Mutating a minibinder against a DUF6036 domain protein

The target is a DUF6036 domain-containing protein from Actinomycetota.

Target sequence: MEFDRDFSEFVALLARHDVRYMIVGGYALAAHGLPRATGDLDAWIWTDSANADRLLAALAEFGFGDVGIEHDDLTSDDCVVQLGYPPYRIDLLTQISGVDFDAAWTRHIEVVLGGVVVPFIGRDDLIVNKRATGRPQDVADVLRLTGDAPTVDDDRF

Starting binder: RFLLATKAYVQRVAAEGRPPTVESLAESLARDGIDVPRDDLERMVAGMHAAPPGEFAQKKRPQ

Backbone model:
Amino acid sequence: MEFDRDFSEFVALLARHDVRYMIVGGYALAAHGLPRATGDLDAWIWTDSANADRLLAALAEFGFGDVGIEHDDLTSDDCVVQLGYPPYRIDLLTQISGVDFDAAWTRHIEVVLGGVVVPFIGRDDLIVNKRATGRPQDVADVLRLTGDAPTVDDDRF
Amino acid sequence: RFLLATKAYVQRVAAEGRPPTVESLAESLARDGIDVPRDDLERMVAGMHAAPPGEFAQKKRPQ
């Protein structure tokens, strides 16, 4: 699907511009063994001022220099920038519940996708995030990640 | 690029003073060689109607 190509191009540009970030959410669940259908890409960004400048440059090169994303958006600790519309959307998150970025960065995992090294939130930090969020689906995700779930490898969604 | 084609569509229909529709979105994407299932087009158009006209990126604070 054409959205998956956008995802690949986007993370390649983030890598080329040395943007520090981690994939979280549905794609991170998939990386840790809970794959399900998702069209959204959730990227948790480091809110360092220089990193925000590099991210703005990457966004502009991708073609999003004219959509009103500002340095203050990317250095705020409670901002979500949504690019696109369901079910095909990229979300840039400046914070997630329960986890500190610098600490989580030391525990991130890397997945090579299309020749690009892509950082993903580590398993333990994803669990902490899901517990802190606490929605019914997040509780279910925690049970599956910790091995308490009754089903293994049955990922219809 | 799918997201760029969608951005261009949203900006264009707003500049023309027209609401986004499933049919015109499908036609616009098809001209760029992009084929999208009708159910997905319907969700996209609903999202476009929920946003201010012509605004592709949404910023939410605080959450």

All structures and binding effects here are computed rather than measured, and they may be mistaken.

Candidate 1. The starting binder is the current lead. Its Asp40, in helix 3, lies against target Pro87 and Tyr88 and hydrogen-bonds to the tyrosine, while its strand residue Arg61 grazes target Asp78. Is Asp40→Trp/Arg61→Asp a help, a hindrance, or neither for binding? Prediction: A large hindrance. No reliable bound arrangement emerges. Tryptophan may crowd the target's loop, and the new aspartate may repel Asp78, but the effects cannot be separated.

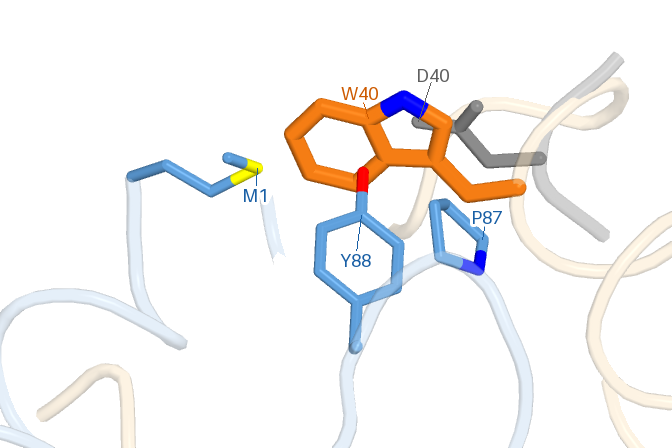
Asp40→Trp laid onto the earlier design's pose near target Met1, Pro87 and Tyr88, with the old side chain gray, the new one orange and target residues blue. Each close-up shows one of several predicted models, with close polar atoms joined by dashes; the description keeps to bonds found in a majority of the models.

Candidate 2. Binder Lys60, in the strand, pairs its backbone with target Val80 and rests on target Gln82. Does Lys60→Leu disrupt association? Prediction: No, association is essentially unaffected. Leucine keeps both interactions, suggesting that the charge matters little, though binder Leu4 loses touch with target Phe62. The lead stands.

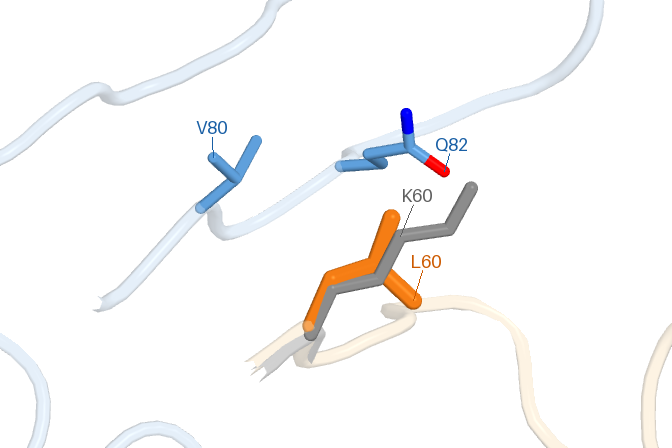
Lys60→Leu beside target Val80 and Gln82.

Candidate 3. In binder helix 1, Leu3 nestles among target Phe3, Asp6, Phe64 and Ile90, its backbone hydrogen-bonded to Asp6, and Val10 touches target Tyr85. What is the binding consequence of Leu3→Ala/Val10→Tyr? Prediction: Greatly reduced binding. The complex cannot be modelled with confidence. Alanine may underfill a hydrophobic pocket, or tyrosine may be too large for its site.

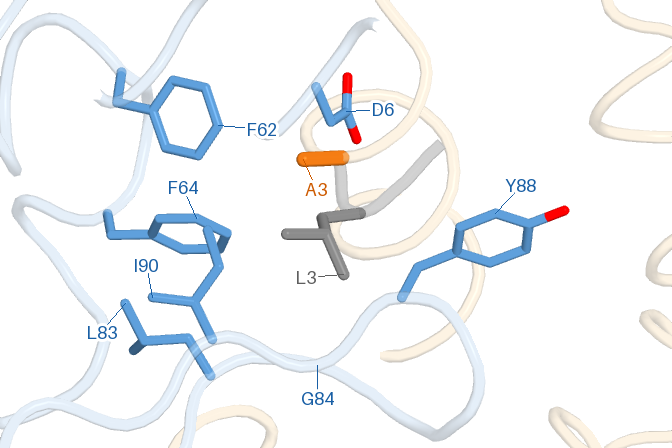
Leu3→Ala among target Asp6, Phe62, Phe64, Leu83, Gly84, Tyr88 and Ile90.

Candidate 4. Binder Phe2, in helix 1, contacts target Phe3 and Tyr88 and makes a backbone hydrogen bond to target Asp6. Binder Pro62, in the tail, leans on target Asp78. What is your verdict on Phe2→Leu/Pro62→Arg: help, hindrance, or neither? Prediction: A help, and this becomes the current lead. Leu2 retains the Asp6 and Tyr88 contacts, and Arg62 pairs its backbone with Asp78, perhaps because it has the amide hydrogen that proline lacks. Binder Leu3, Val36 and Arg61 also gain contacts with target Phe62, Tyr88 and Ser76, respectively. Either mutation could be responsible.

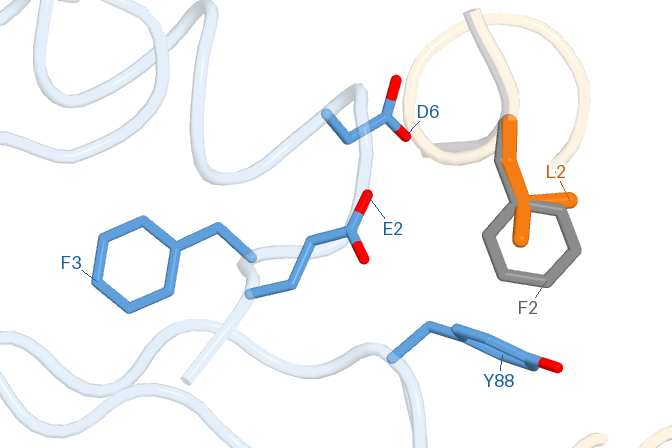
Phe2→Leu near target Glu2, Phe3, Asp6 and Tyr88.

Candidate 5. Binder Arg61 now forms salt bridges with target Asp73 and Asp78, hydrogen-bonds to Ser76 and lies along Asp78 and Cys79. Does Arg61→Lys disrupt association? Prediction: No, association stays about the same. Lysine keeps only the Asp78 salt bridge, while binder Phe56 picks up target Val67. A positive charge may be enough here. The lead keeps arginine.

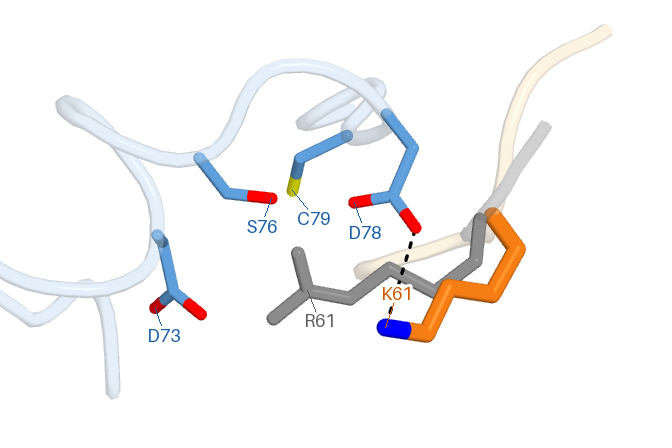
Arg61→Lys with target Asp73, Ser76, Asp78 and Cys79.

Candidate 6. Binder Phe56, in the loop before the strand, sits against target Phe64, Leu83, Gly84 and Tyr85. How would you summarise the effect of Phe56→Tyr? Prediction: Reduced binding. Tyrosine keeps those neighbours, adds target Val67 and hydrogen-bonds to the Gly84 backbone. The extra contacts do not explain the loss, though burying a hydroxyl in a greasy site may be costly.

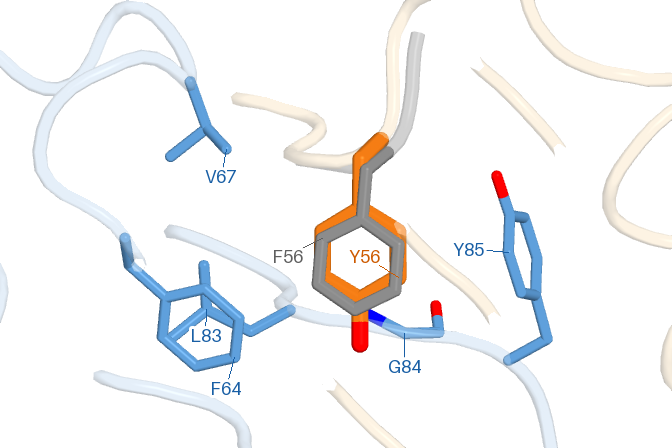
Phe56→Tyr among target Phe64, Val67, Leu83, Gly84 and Tyr85.

Candidate 7. The binder's N-terminal Arg1 makes a backbone hydrogen bond to target Asp6 and lies near the like-charged target Arg5. Binder Arg43, in helix 3, rests on target Pro86 and Pro87. Does Arg1→Met/Arg43→Glu help, hinder, or do neither? Prediction: It hinders severely. There is no dependable docked structure to show why. Both mutations remove positive charge, which might matter against an acidic target.

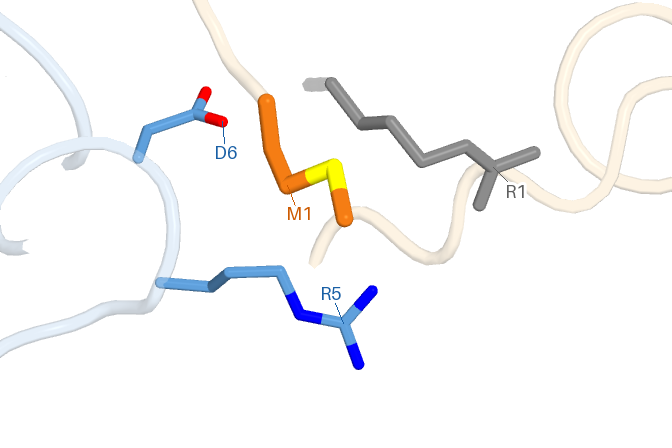
Arg1→Met laid onto the earlier design's pose, near target Arg5 and Asp6.

Candidate 8. Binder Gln58, in the strand, pairs backbone to backbone with target Gln82. Does Gln58→Val disrupt association? Prediction: Yes, association is weakened. The pairing survives and valine generally suits strands, so the contacts leave this result unexplained.

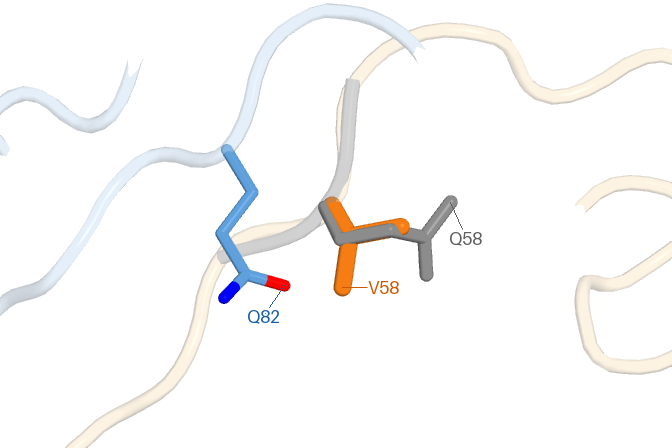
Gln58→Val beside target Gln82.

Candidate 9. Binder Leu3 now touches target Asp6, Phe62, Phe64 and Ile90, and binder Arg43 covers target Pro86 and Pro87. What does Leu3→Phe/Arg43→Glu do to binding? Prediction: Binding is reduced. Glu43 stays on the prolines, while the new ring also reaches target Phe7, Leu83, Tyr88 and Arg89. Binder Leu4 loses target Phe64, hinting that the ring displaces the helix, but this pair alone cannot assign blame.

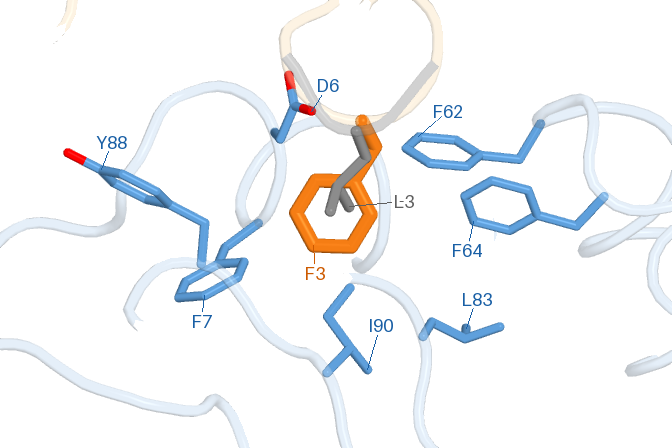
Leu3→Phe among target Asp6, Phe7, Phe62, Phe64, Leu83, Tyr88 and Ile90.

Candidate 10. Binder Leu3 occupies that same pocket by target Phe64 and Ile90. Is Leu3→Phe alone a help, a hindrance, or neither? Prediction: A hindrance. The ring again spreads to target Phe7, Leu83, Tyr88 and Arg89, this time giving up Phe62. A broad, rigid side chain probably fits poorly, however much it touches.

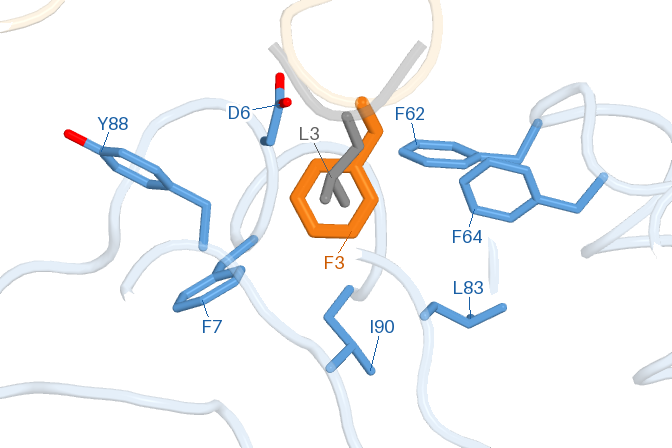
Leu3→Phe as a single mutation, with target Asp6, Phe7, Phe62, Phe64, Leu83, Tyr88 and Ile90.

Candidate 11. Binder Arg43 lies over target Pro86 and Pro87 without a salt bridge. Does Arg43→Glu alone disrupt association? Prediction: No, association is much the same, and the lead is unchanged. Glutamate touches both prolines, so the side chain's hydrocarbon stem may matter more than its charge. This points to Leu3→Phe as the liability in candidate 9.

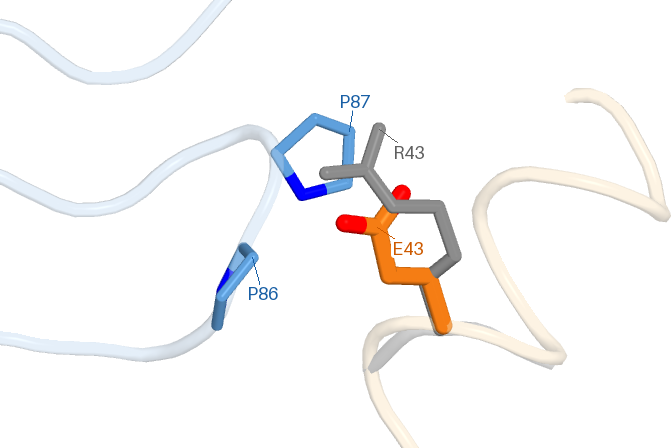
Arg43→Glu against target Pro86 and Pro87.

Candidate 12. Binder Leu3 fills the pocket by target Phe64, and the strand's Lys59 forms a salt bridge with target Asp73 and a hydrogen bond to the target Gly68 backbone. What is the binding consequence of Leu3→Thr/Lys59→His? Prediction: Sharply reduced binding, with no trustworthy bound model. Threonine is small and polar for the pocket, and histidine is shorter than lysine and mostly uncharged. Either could account for the loss.

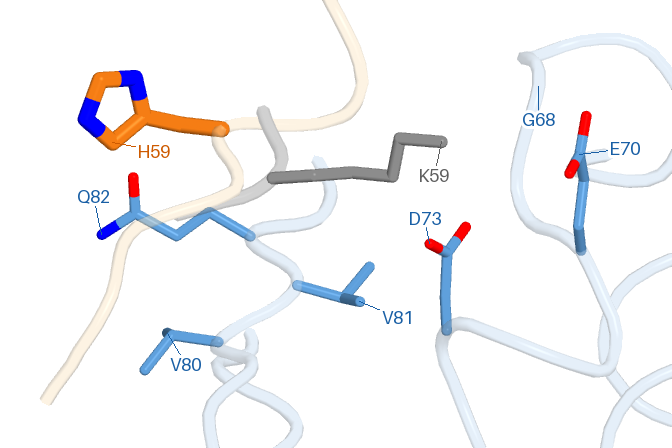
Lys59→His near target Gly68, Glu70, Asp73, Val80, Val81 and Gln82.

Candidate 13. Binder Arg43 contacts target Pro86 and Pro87, and binder Ala57, in the strand, touches target Val67. What is your verdict on Arg43→Ala/Ala57→Leu? Prediction: A large hindrance. Ala43 only brushes the prolines, and binder Met44 loses its backbone hydrogen bond with Pro86. Leu57 extends to target Ile69, Val81 and Leu83. Lost support at the loop, crowding at the strand, or both may be the cause.

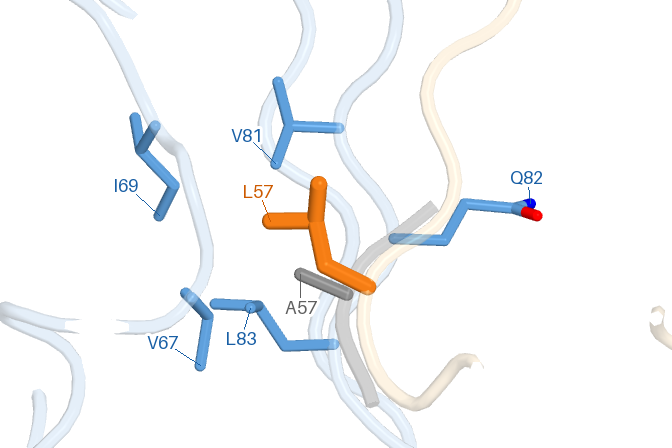
Ala57→Leu among target Val67, Ile69, Val81, Gln82 and Leu83.

Candidate 14. Binder Pro37, in a loop, skims target Tyr88, while binder Phe56 lies against target Phe64, Leu83, Gly84 and Tyr85. Does Pro37→Ile/Phe56→Tyr disrupt association? Prediction: Yes, association is disrupted. Ile37 makes no lasting contact, and Tyr56 adds target Val67 but no hydrogen bond. Binder Val36 loses Tyr88, and binder Arg61 loses its bonds to target Asp73 and Ser76. Tyrosine was unfavorable alone, so isoleucine's share is unclear.

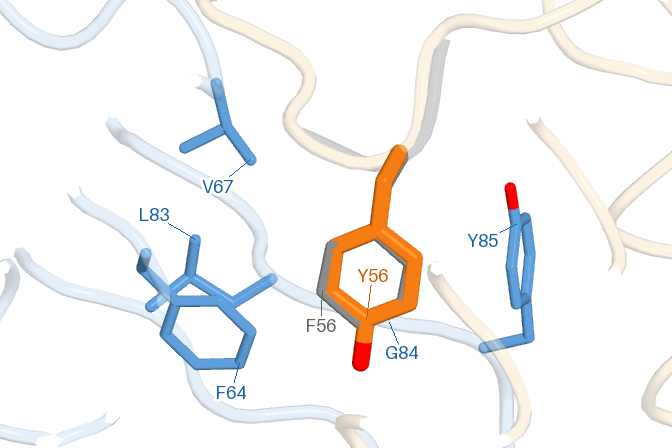
Phe56→Tyr with target Phe64, Val67, Leu83, Gly84 and Tyr85.

Candidate 15. In binder helix 1, Leu3 contacts target Asp6, Phe62, Phe64 and Ile90, and Thr6 rests on target Tyr85. How would you summarise the effect of Leu3→Met/Thr6→Val? Prediction: Enhanced binding, making this the current lead. Met3 trades Phe62 for target Leu83, and Val6 stays on Tyr85. Binder Phe56 gains target Val67, and binder Arg62 hydrogen-bonds to the target Gln95 backbone. Flexible methionine may fit where a ring fits badly, and valine offers Tyr85 a methyl in place of a hydroxyl, but neither is tested alone.

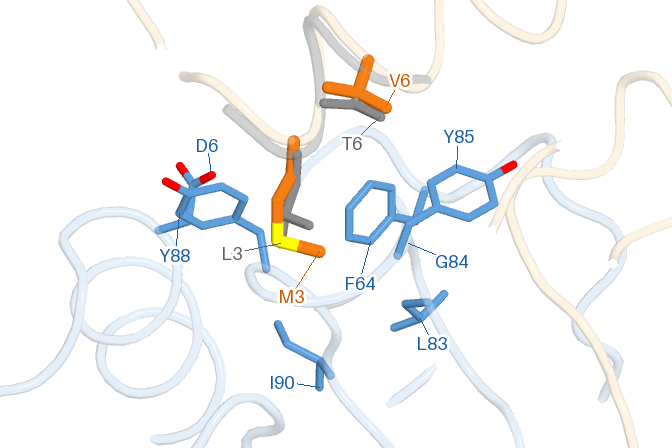
Leu3→Met/Thr6→Val with target Asp6, Phe64, Leu83, Gly84, Tyr85, Tyr88 and Ile90.

Candidate 16. In the current lead, binder Arg1 makes only glancing contact with target Asp6 and Glu9. Is Arg1→Met a help, a hindrance, or neither? Prediction: A help, and it is carried forward. Met1 makes a backbone hydrogen bond to Asp6, perhaps seating the start of the helix better. Since Arg43→Glu alone is neutral, candidate 7's large loss may reflect the combination or the earlier background.

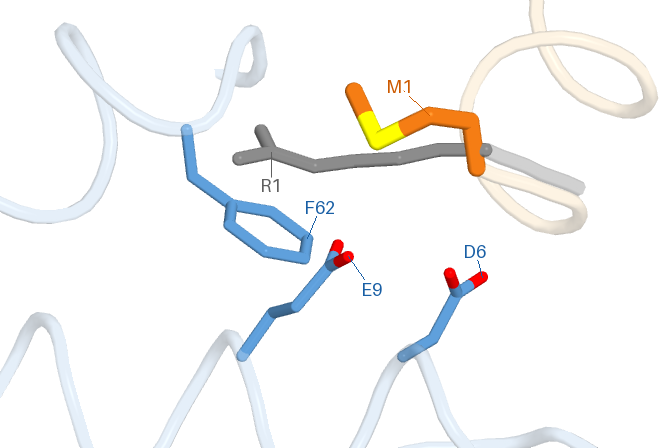
Arg1→Met near target Asp6, Glu9 and Phe62.

Candidate 17. Binder Met1 holds target Asp6 through its backbone, while binder Asp32, in helix 2, has no persistent target contact. Does Met1→Arg/Asp32→Asn disrupt association? Prediction: Yes, association is weakened. Arg1 loses the hydrogen bond and merely grazes target Arg5, Asp6 and Glu9, and Asn32 makes no stable contact. Undoing the previous mutation is the likely cause.

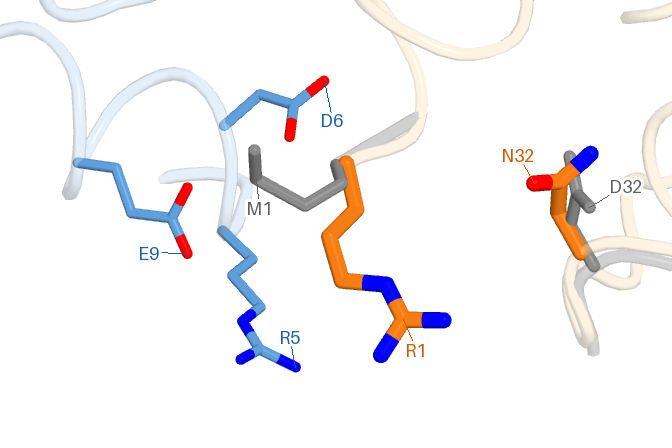
Met1→Arg/Asp32→Asn, with target Arg5, Asp6 and Glu9.

Candidate 18. Binder Leu2 touches target Tyr88 and makes a backbone hydrogen bond to target Asp6, and binder Gln58 pairs with target Gln82. What does Leu2→Arg/Gln58→Thr do to binding? Prediction: Binding is greatly reduced, and the binder finds no convincing placement. Arginine puts charge at a hydrophobic contact, and threonine is branched like the unfavorable Val58, so both are suspects.

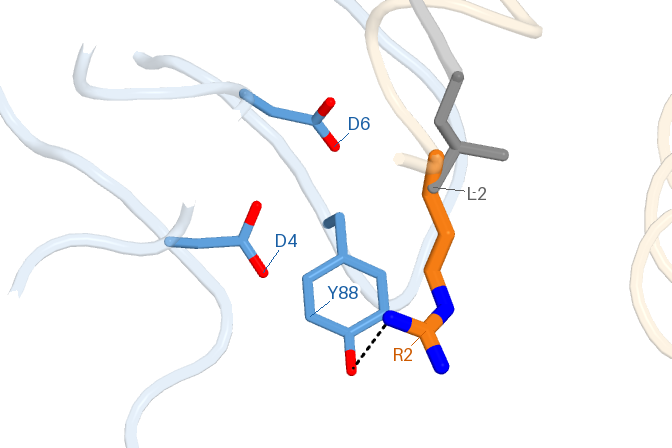
Leu2→Arg near target Asp4, Asp6 and Tyr88.

Candidate 19. Binder Met3 sits among target Asp6, Phe64, Leu83 and Ile90, and binder Gln58 pairs with the target Gln82 backbone. Is Met3→Phe/Gln58→Ala a help, a hindrance, or neither? Prediction: A hindrance. Ala58 preserves the pairing, and the ring adds target Phe7, Tyr88 and Arg89. The result fits phenylalanine's earlier showing, although alanine may contribute.

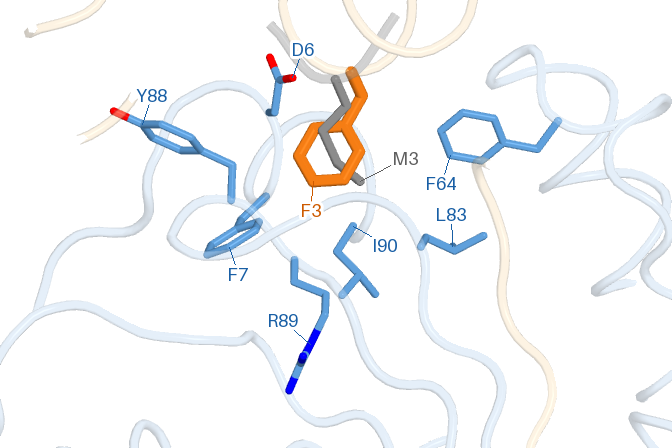
Met3→Phe among target Asp6, Phe7, Phe64, Leu83, Tyr88, Arg89 and Ile90.

The best design is candidate 16, carrying Arg1→Met/Phe2→Leu/Leu3→Met/Thr6→Val/Pro62→Arg. It is predicted to bind far better than the starting binder, with a confidently modelled interface.

Final binder: MLMLAVKAYVQRVAAEGRPPTVESLAESLARDGIDVPRDDLERMVAGMHAAPPGEFAQKKRRQ

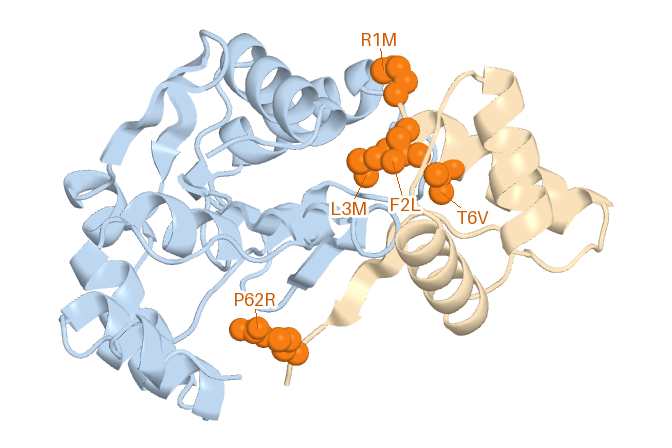
The whole final complex, with the target pale blue, the binder pale orange and side chains that differ from the start as orange spheres.

The predictions favor a hydrophobic start to binder helix 1. Met1, Leu2 and Met3 present their backbone to target Asp6, and Met3 fills the pocket lined by target Phe64, Leu83 and Ile90, with binder Phe56 alongside. Binder Val6, Val10, Met44 and Met48 cover target Tyr85. Binder Asp40 hydrogen-bonds to target Tyr88, and position 43 accepts a long side chain of either charge over the target's prolines.

The favored strand pairs binder Gln58, Lys60 and Arg62 with the backbone of target Gln82, Val80 and Asp78, though position 60 also tolerates leucine. Positive side chains at binder positions 7, 59 and 61 meet target Asp66, Asp73 and Asp78, with lysine serving about as well as arginine at 61.

In the binder, the predictions disfavor phenylalanine at 3, tyrosine at 56, valine at 58 and, in the final background, arginine at 1. Small residues at 3, charge at 2 and bulk at 10, 40 or 57 warrant caution, but they fare badly only in paired mutations. Added contacts alone are a poor guide to predicted binding.